# Editing a nanobody against an archaeal Roadblock/LAMTOR2 protein

The target was a Roadblock/LAMTOR2 domain-containing protein from Archaea.

Target sequence: MTTIEMLEEILDDLKHIGGIEASAVASRDGLLICSNVSRKLQAETFAAMSATMLGAAETATAELGKGVPDRIIVESKNGKLIATGAGSKALLLVMARPNAGLGLILVEVAKASQKIKEILE

Starting nanobody, numbered sequentially along the chain: QVQLQESGGGLVQPGGSLRLSCAASGFTVSDYLMSWVRQAPGEGREWVSSIFKTDGSTYYADSVKGRFTIARDNVKNTLYLLMDSLKSDDTAVYYCARRVIGSDEKASWGQGTQVTVSS

Computed backbone of the complex, before any changes:
């Protein structure tokens, strides 16, 4: 309960960044930990699929000698999805508007992922 | 050996103020996530506030936002909770903690200090 409250406050802070619509924290296995995504099934799908995508990216970058990826960004006509590691136990997942400015978002997402790591590790 | 000692609690009227202190030894407070947690009689523990090592950012439970301030003093190796506009609902034992992760055995706690708000 205390851990979830702290995570929820971090996600609430992210929501105030221009262009961020919602966010979630998931386990590396893709199990949802908390979110402010309005529909639970969407949040669960986001968590599961993001874990798969990030795992594949980690394998690809390791195979190509590029180290651990910082994040995955999926850009589509109607929005952006950002997935990044938050320590060894969790992922931070963000949904953003299609015209969102990525520069500030990525800086704030990196800060939030480190705080999530502090909480969970 | 990690030790945390809370102090500064007491009896105060509604609207009053208190400053809680948490003297730490065996570690440096700025190297860790530090938290205040409280427990009212017959209730579970409630997170109050945290300060993160990453950027020194502070977070507060909704119930205390705008009234409480967490701070750390690296010279004295001490964590503080400045409490203003106290309400009867703030009555609890207040604990300082290094890390606050659910049932994580790595969390270190002090003995607590009683805050009582009554008219």
């Amino acid at each position: 309960m205390t851990t979830i409250e702290m995570l929820e406050e971090i996600l609430d802070d992210l929501k105030h960044i221009g262009g961020i619509e919602a966010s979630a924290v998931a386990s590396r296995d893709g199990l949802l930990i908390c979110s402010n995504v309005s529909r639970k099934l969407q949040a669960e799908t986001f968590a599961a699929m993001s874990a798969t995508m990030l795992g594949a990216a980690e394998t690809a970058t390791a195979e190509l000698g590029k180290g651990v990826p910082d994040r995955i960004i999926v850009e589509s006509k109607n929005g952006k999805l950002i997935a990044t590691g938050a320590g060894s136990k969790a992922l931070l997942l963000v949904m953003a508007r299609p015209n969102a400015g990525l520069g500030l978002i990525l800086v704030e997402v990196a800060k939030a992922s480190q705080k999530i790591k502090e909480i969970l590790e | 050996q990690v030790q945390l000692q809370e102090s500064g609690g007491g009896l105060v009227q509604p609207g009053g103020s208190l400053r809680l202190s948490c003297a730490a030894s065996g570690f440096t407070v700025s190297d860790y996530l530090m938290s205040w947690v409280r427990q009212a009689p017959g209730e579970g523990r409630e997170w109050v506030s945290s300060i993160f090592k990453t950027d020194g950012s502070t977070y507060y439970a909704d119930s205390v936002k705008g009234r409480f301030t967490i701070a750390r003093d690296n010279v004295k190796n001490t964590l503080y909770l400045l409490m203003d506009s106290l309400k009867s609902d703030d009555t609890a034992v207040y604990y300082c903690a290094r890390r606050v992760i659910g049932s994580d055995e790595k969390a270190s706690w002090g003995q607590g200090t009683q805050v009582t708000v009554s008219s």

All structures, and every edit's effect on binding, were computed rather than measured.

## 1. R99L

The edit R99L replaced a CDR3 arginine that hydrogen-bonded to the backbone of target E121. The result was a large predicted loss. The candidate could not be placed reliably on the target, so the cause was uncertain, although leucine offers neither arginine's charge nor its hydrogen-bond donors.

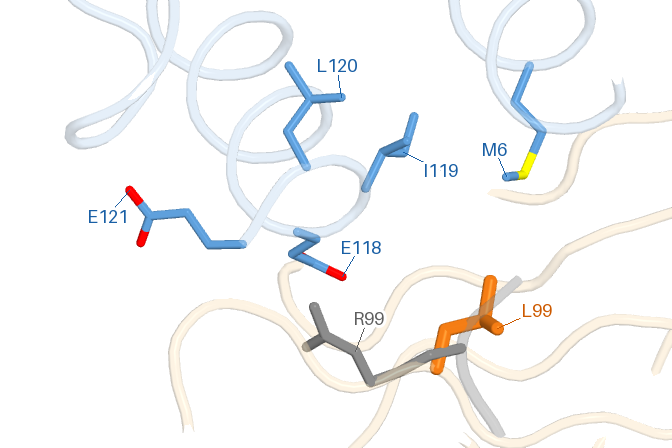
R99L, with the old side chain in gray, the new in orange, and target M6 and E118 to E121 in blue. Here and below, any dashes link polar atoms that lie close in one sampled model; the text goes by what most predictions agree on, which may be fewer bonds.

## 2. T54R

In CDR2, T54R changed a threonine that held target E118 through both backbone and side-chain hydrogen bonds. Computed binding went down sharply. No dependable model of the complex emerged, but a long arginine probably could not reproduce threonine's short hydroxyl contact, despite a charge complementary to glutamate.

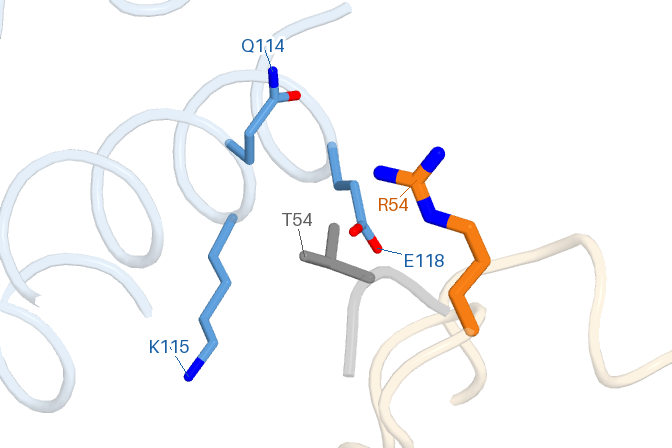
T54R beside target Q114, K115 and E118.

## 3. Y59R

Y59R exchanged a CDR2 tyrosine that lay against target E9, I10, D13 and K115, hydrogen-bonding to D13 and K115. The edit was expected to help and entered the working design.

Arginine formed salt bridges with target E9 and D13, acidic residues about one helical turn apart. These apparently outweighed the lost tyrosine contacts and the nearby positive charge of target K115. Framework W47 also traded its contacts with target T2, E5 and E9 for M1.

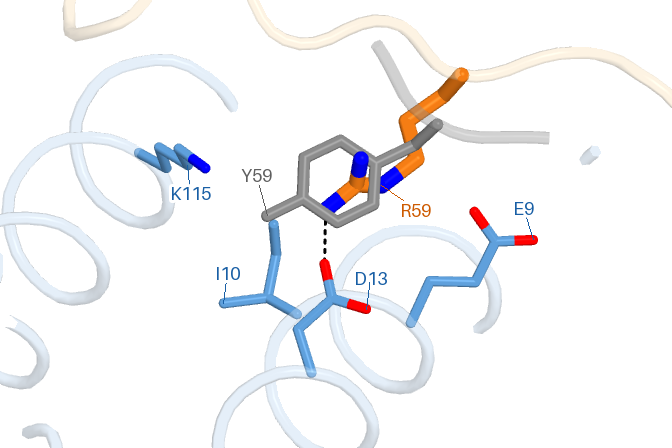
Y59R with target E9, I10, D13 and K115.

## 4. F52L

F52L altered a CDR2 phenylalanine nestled among target M6, I10, K115, E118 and I119. A large predicted loss followed. The binding arrangement was left uncertain; leucine, though hydrophobic, may have lacked the broad, flat surface needed to span these helical residues.

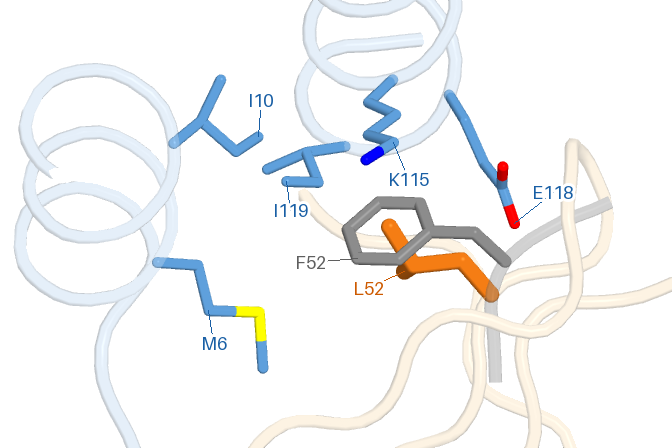
F52L among target M6, I10, K115, E118 and I119.

## 5. E105R

E105R reversed the charge of a CDR3 glutamate that had no lasting contact with the target. Computed binding went up, and the edit was kept alongside Y59R. Arginine made no consistent contact either, so direct interactions did not explain the gain. A better long-range charge match to the acidic target was one possibility.

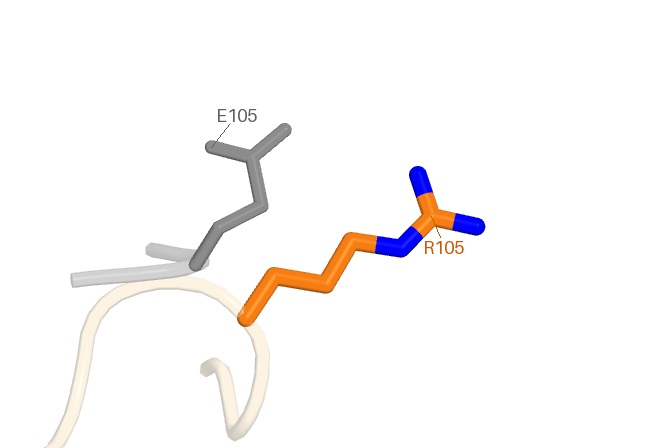
E105R, with no target residue near enough to be drawn.

## 6. T54Y

T54Y replaced the CDR2 threonine, which in the working design touched target K111 and Q114 while bonding to E118. This edit was expected to hurt badly. Tyrosine preserved the packing and the backbone hydrogen bond, but lost the side-chain bond to E118. Its hydroxyl, at the far end of a ring, was presumably out of position.

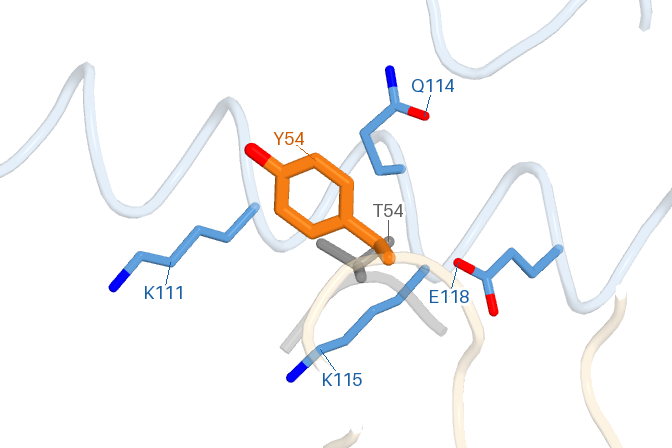
T54Y near target K111, Q114, K115 and E118.

## 7. T54K

T54K put lysine in place of the same threonine, with its contacts to target K111, Q114 and E118. Computed binding went down.

Lysine retained Q114 and the backbone bond to E118, but gave up K111 and the side-chain bond. Elsewhere, binder L33 reached target I119, and binder F52 left target M6. A positive charge again seemed a poor substitute for a well-placed hydroxyl.

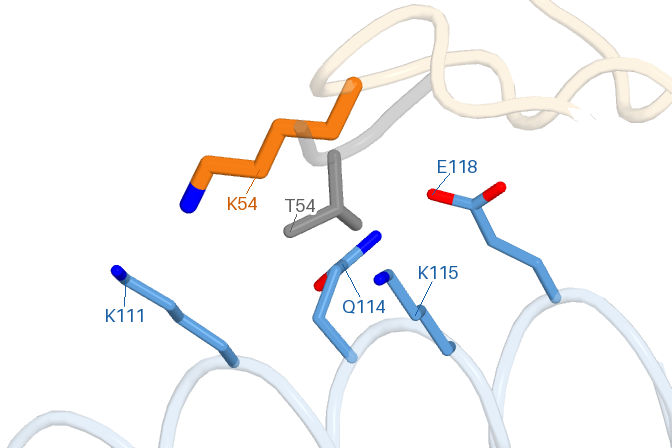
T54K alongside target K111, Q114, K115 and E118.

## 8. L33I

In CDR1, L33I swapped a leucine resting on target E118 for its isomer. The candidate showed a predicted loss. Isoleucine still touched E118, leaving no explanation in the contacts, though branching closer to the backbone may have fitted the site less comfortably.

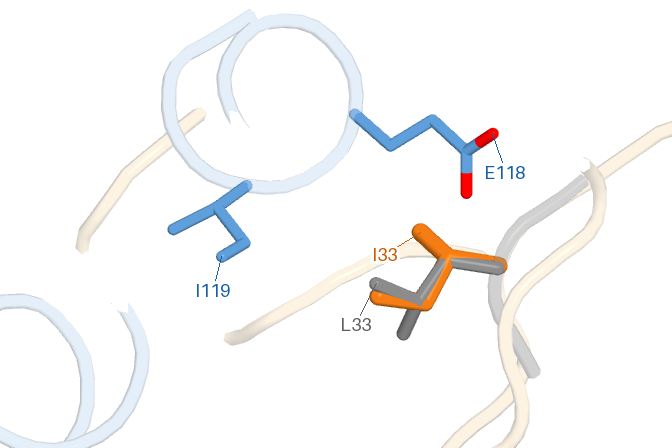
L33I next to target E118 and I119.

## 9. R59Y

R59Y restored the starting tyrosine in CDR2, replacing the arginine that paired with target E9 and D13. Computed binding fell, so arginine stayed.

Tyrosine lay against target E9, I10 and D13 and hydrogen-bonded to D13 and K115. Binder L33 gained target I119, while binder W47 exchanged target M1 for T2 and E5. The salt bridges appeared to be worth more than this wider packing.

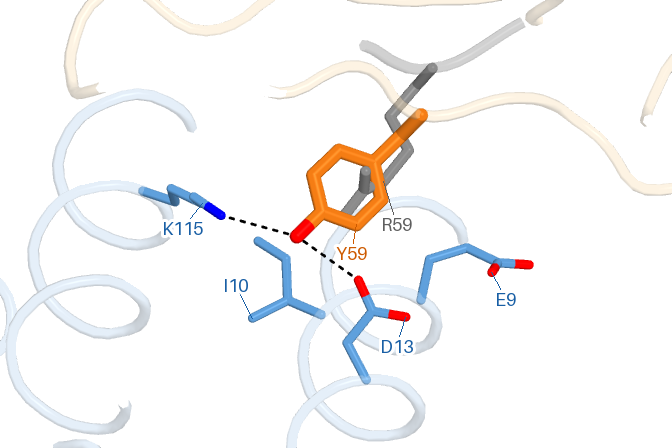
R59Y facing target E9, I10, D13 and K115.

## 10. F52W

F52W enlarged the CDR2 ring surrounded by target M6, I10, K115, E118 and I119. The predicted loss was severe. Tryptophan's contacts could not be assigned with confidence, but its fused rings were plausibly too bulky for the space.

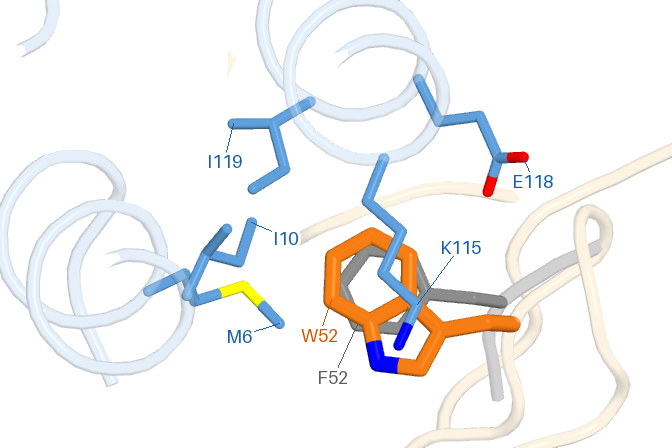
F52W with target M6, I10, K115, E118 and I119.

## 11. F52G

F52G removed that same side chain from between target M6, I10 and the helix bearing K115, E118 and I119. Computed binding dropped steeply. The model settled on no convincing arrangement. Glycine probably left a hydrophobic gap and may also have loosened CDR2.

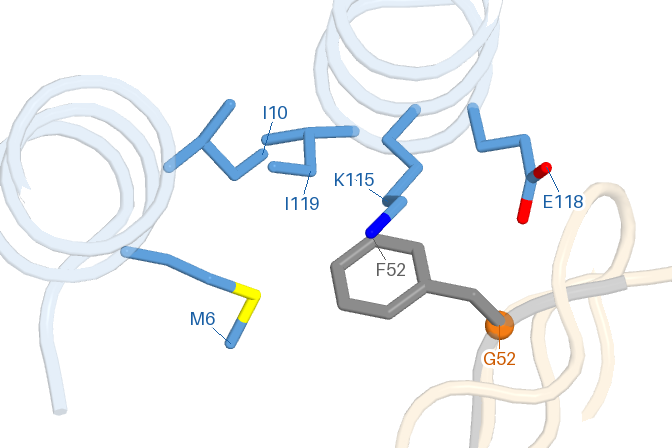
F52G beside target M6, I10, K115, E118 and I119.

## 12. T54W

T54W introduced tryptophan where the CDR2 threonine met target K111 and Q114 and bonded to E118. It was expected to hurt greatly. The modelled complex was too uncertain to interpret, but all the replacements tried here were consistent with a need for a compact side chain carrying a hydroxyl.

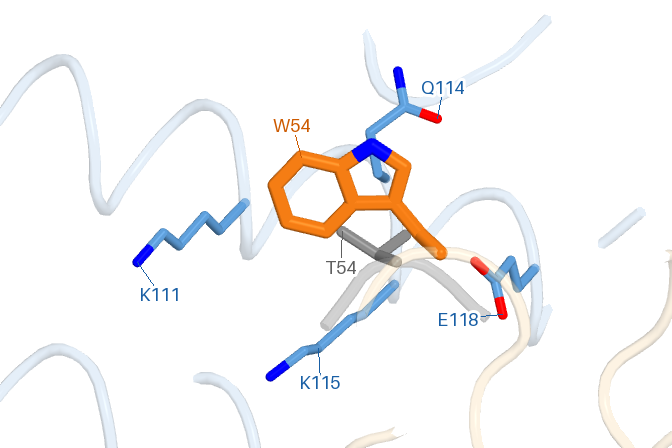
T54W near target K111, Q114, K115 and E118.

## 13. F52Y

F52Y added a hydroxyl to the CDR2 ring contacting target M6, I10, K115, E118 and I119. The outcome was a large predicted loss.

Tyrosine kept K115, E118 and I119 but lost M6 and I10, and binder W47 also parted from M6. The site seemed to require phenylalanine's particular shape and nonpolar edge, since smaller, larger and more polar residues all fared poorly.

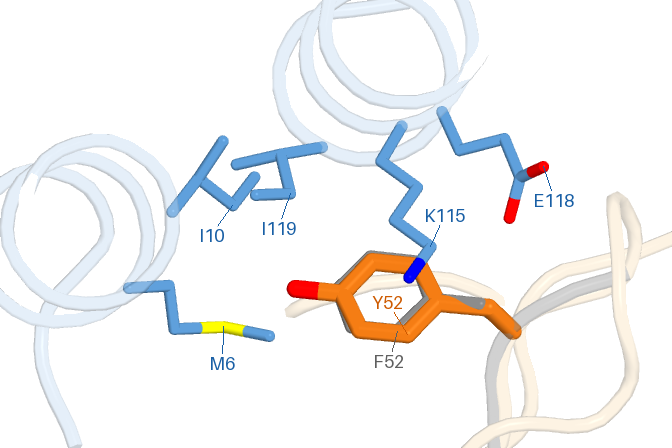
F52Y among target M6, I10, K115, E118 and I119.

## 14. V100F

V100F changed a CDR3 valine that had touched target T2 and M6 at the start but had no stable contact in the working design. Computed binding rose substantially, and the edit was carried forward.

Phenylalanine reached target M1, T2, T3, M6 and I119, although binder F52 lost M6. Binder S103 formed a backbone-to-backbone hydrogen bond with target M1, while binder D104 met target T2 and bonded to the backbone of T3. The larger ring likely filled space between the target's two ends and steadied CDR3 against them.

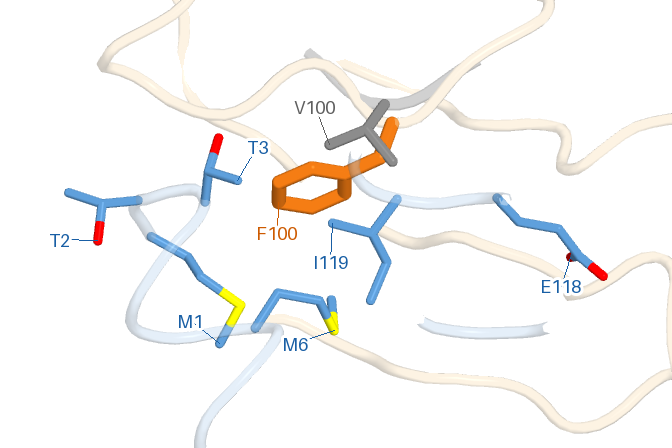
V100F with target M1, T2, T3, M6, E118 and I119.

## 15. R105M

R105M replaced the CDR3 arginine, which by now hydrogen-bonded to the backbone of target I119. Computed binding was essentially unchanged, and the working design kept arginine.

Methionine only grazed target T3, and the bond from binder R99 to target E121 also disappeared. Neither arginine's hydrogen bond seemed essential in this setting, suggesting that R99L might have disturbed something beyond that contact.

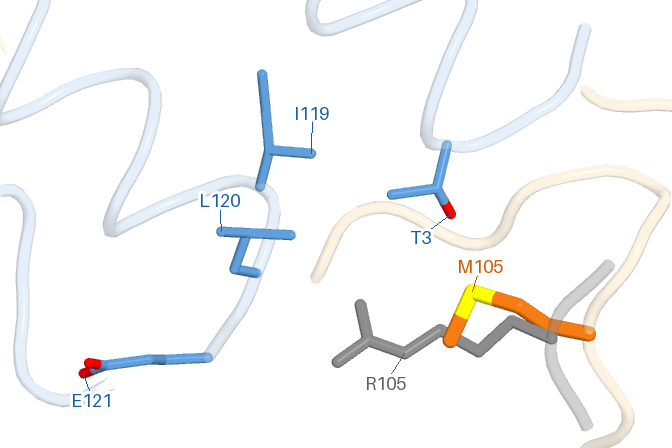
R105M near target T3, I119, L120 and E121.

## 16. R59E

R59E reversed the charge of the CDR2 arginine that touched target M6 and formed salt bridges with E9 and D13. A heavy predicted loss resulted.

Glutamate placed a negative charge beside both acids, probably repelling them. Binder K53 gained packing against target E118, but framework D62 came near the like-charged target E9. In CDR3, F100 lost target I119, S103 its bond to M1, and D104 its contact with T2.

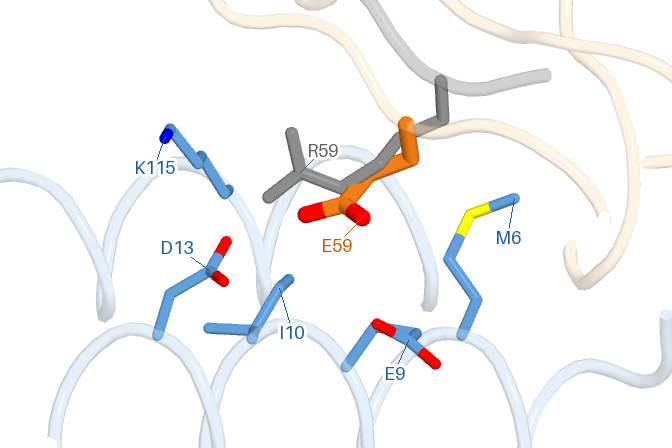
R59E facing target M6, E9, I10, D13 and K115.

## 17. R59D

R59D substituted a shorter acid for the same arginine, the partner of target M6, E9 and D13. Computed binding went far down. Aspartate still touched M6, but the salt bridges were gone and its charge sat near E9. Both acidic edits thus pointed to a charge mismatch.

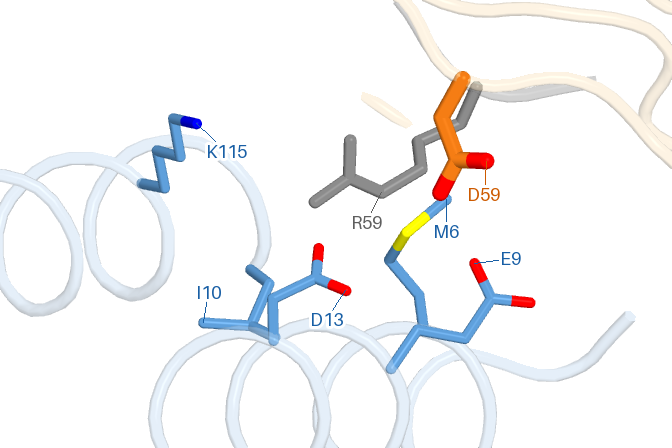
R59D beside target M6, E9, I10, D13 and K115.

## The final design and the target's preferences

The best design was candidate 14, carrying Y59R+V100F+E105R, with a large predicted gain over the start and a confidently modelled interface.

Final sequence: QVQLQESGGGLVQPGGSLRLSCAASGFTVSDYLMSWVRQAPGEGREWVSSIFKTDGSTRYADSVKGRFTIARDNVKNTLYLLMDSLKSDDTAVYYCARRFIGSDRKASWGQGTQVTVSS

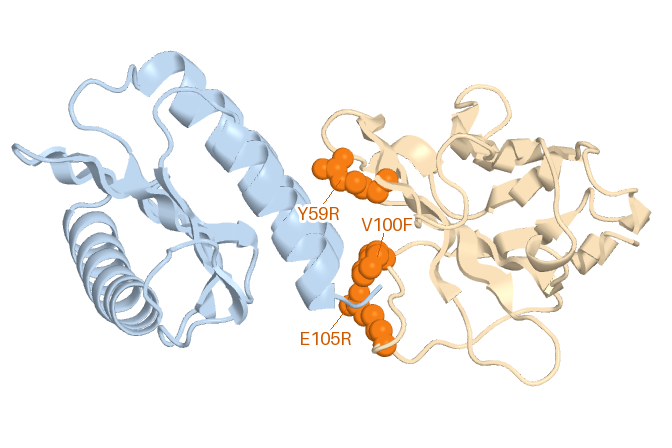
The whole final complex, with the target in pale blue, the binder in pale orange, and the Y59R+V100F+E105R side chains as orange spheres.

The predictions favored phenylalanine at binder position 52, against target I10, K115, E118 and I119, and at position 100, across the target's N terminus and I119. Around these rings, they favored arginine at 59 for target E9 and D13, and threonine at 54 for target E118. Binder D55 and S57 supplied polar contacts to target K115 but were never varied. For less clear reasons, leucine was preferred at 33 and arginine at 99, while 105 accepted arginine or methionine.

The choices to avoid, according to the predictions, were an acid at 59, glutamate at 105, a long or bulky residue at 54, and a change in the size or polarity of F52.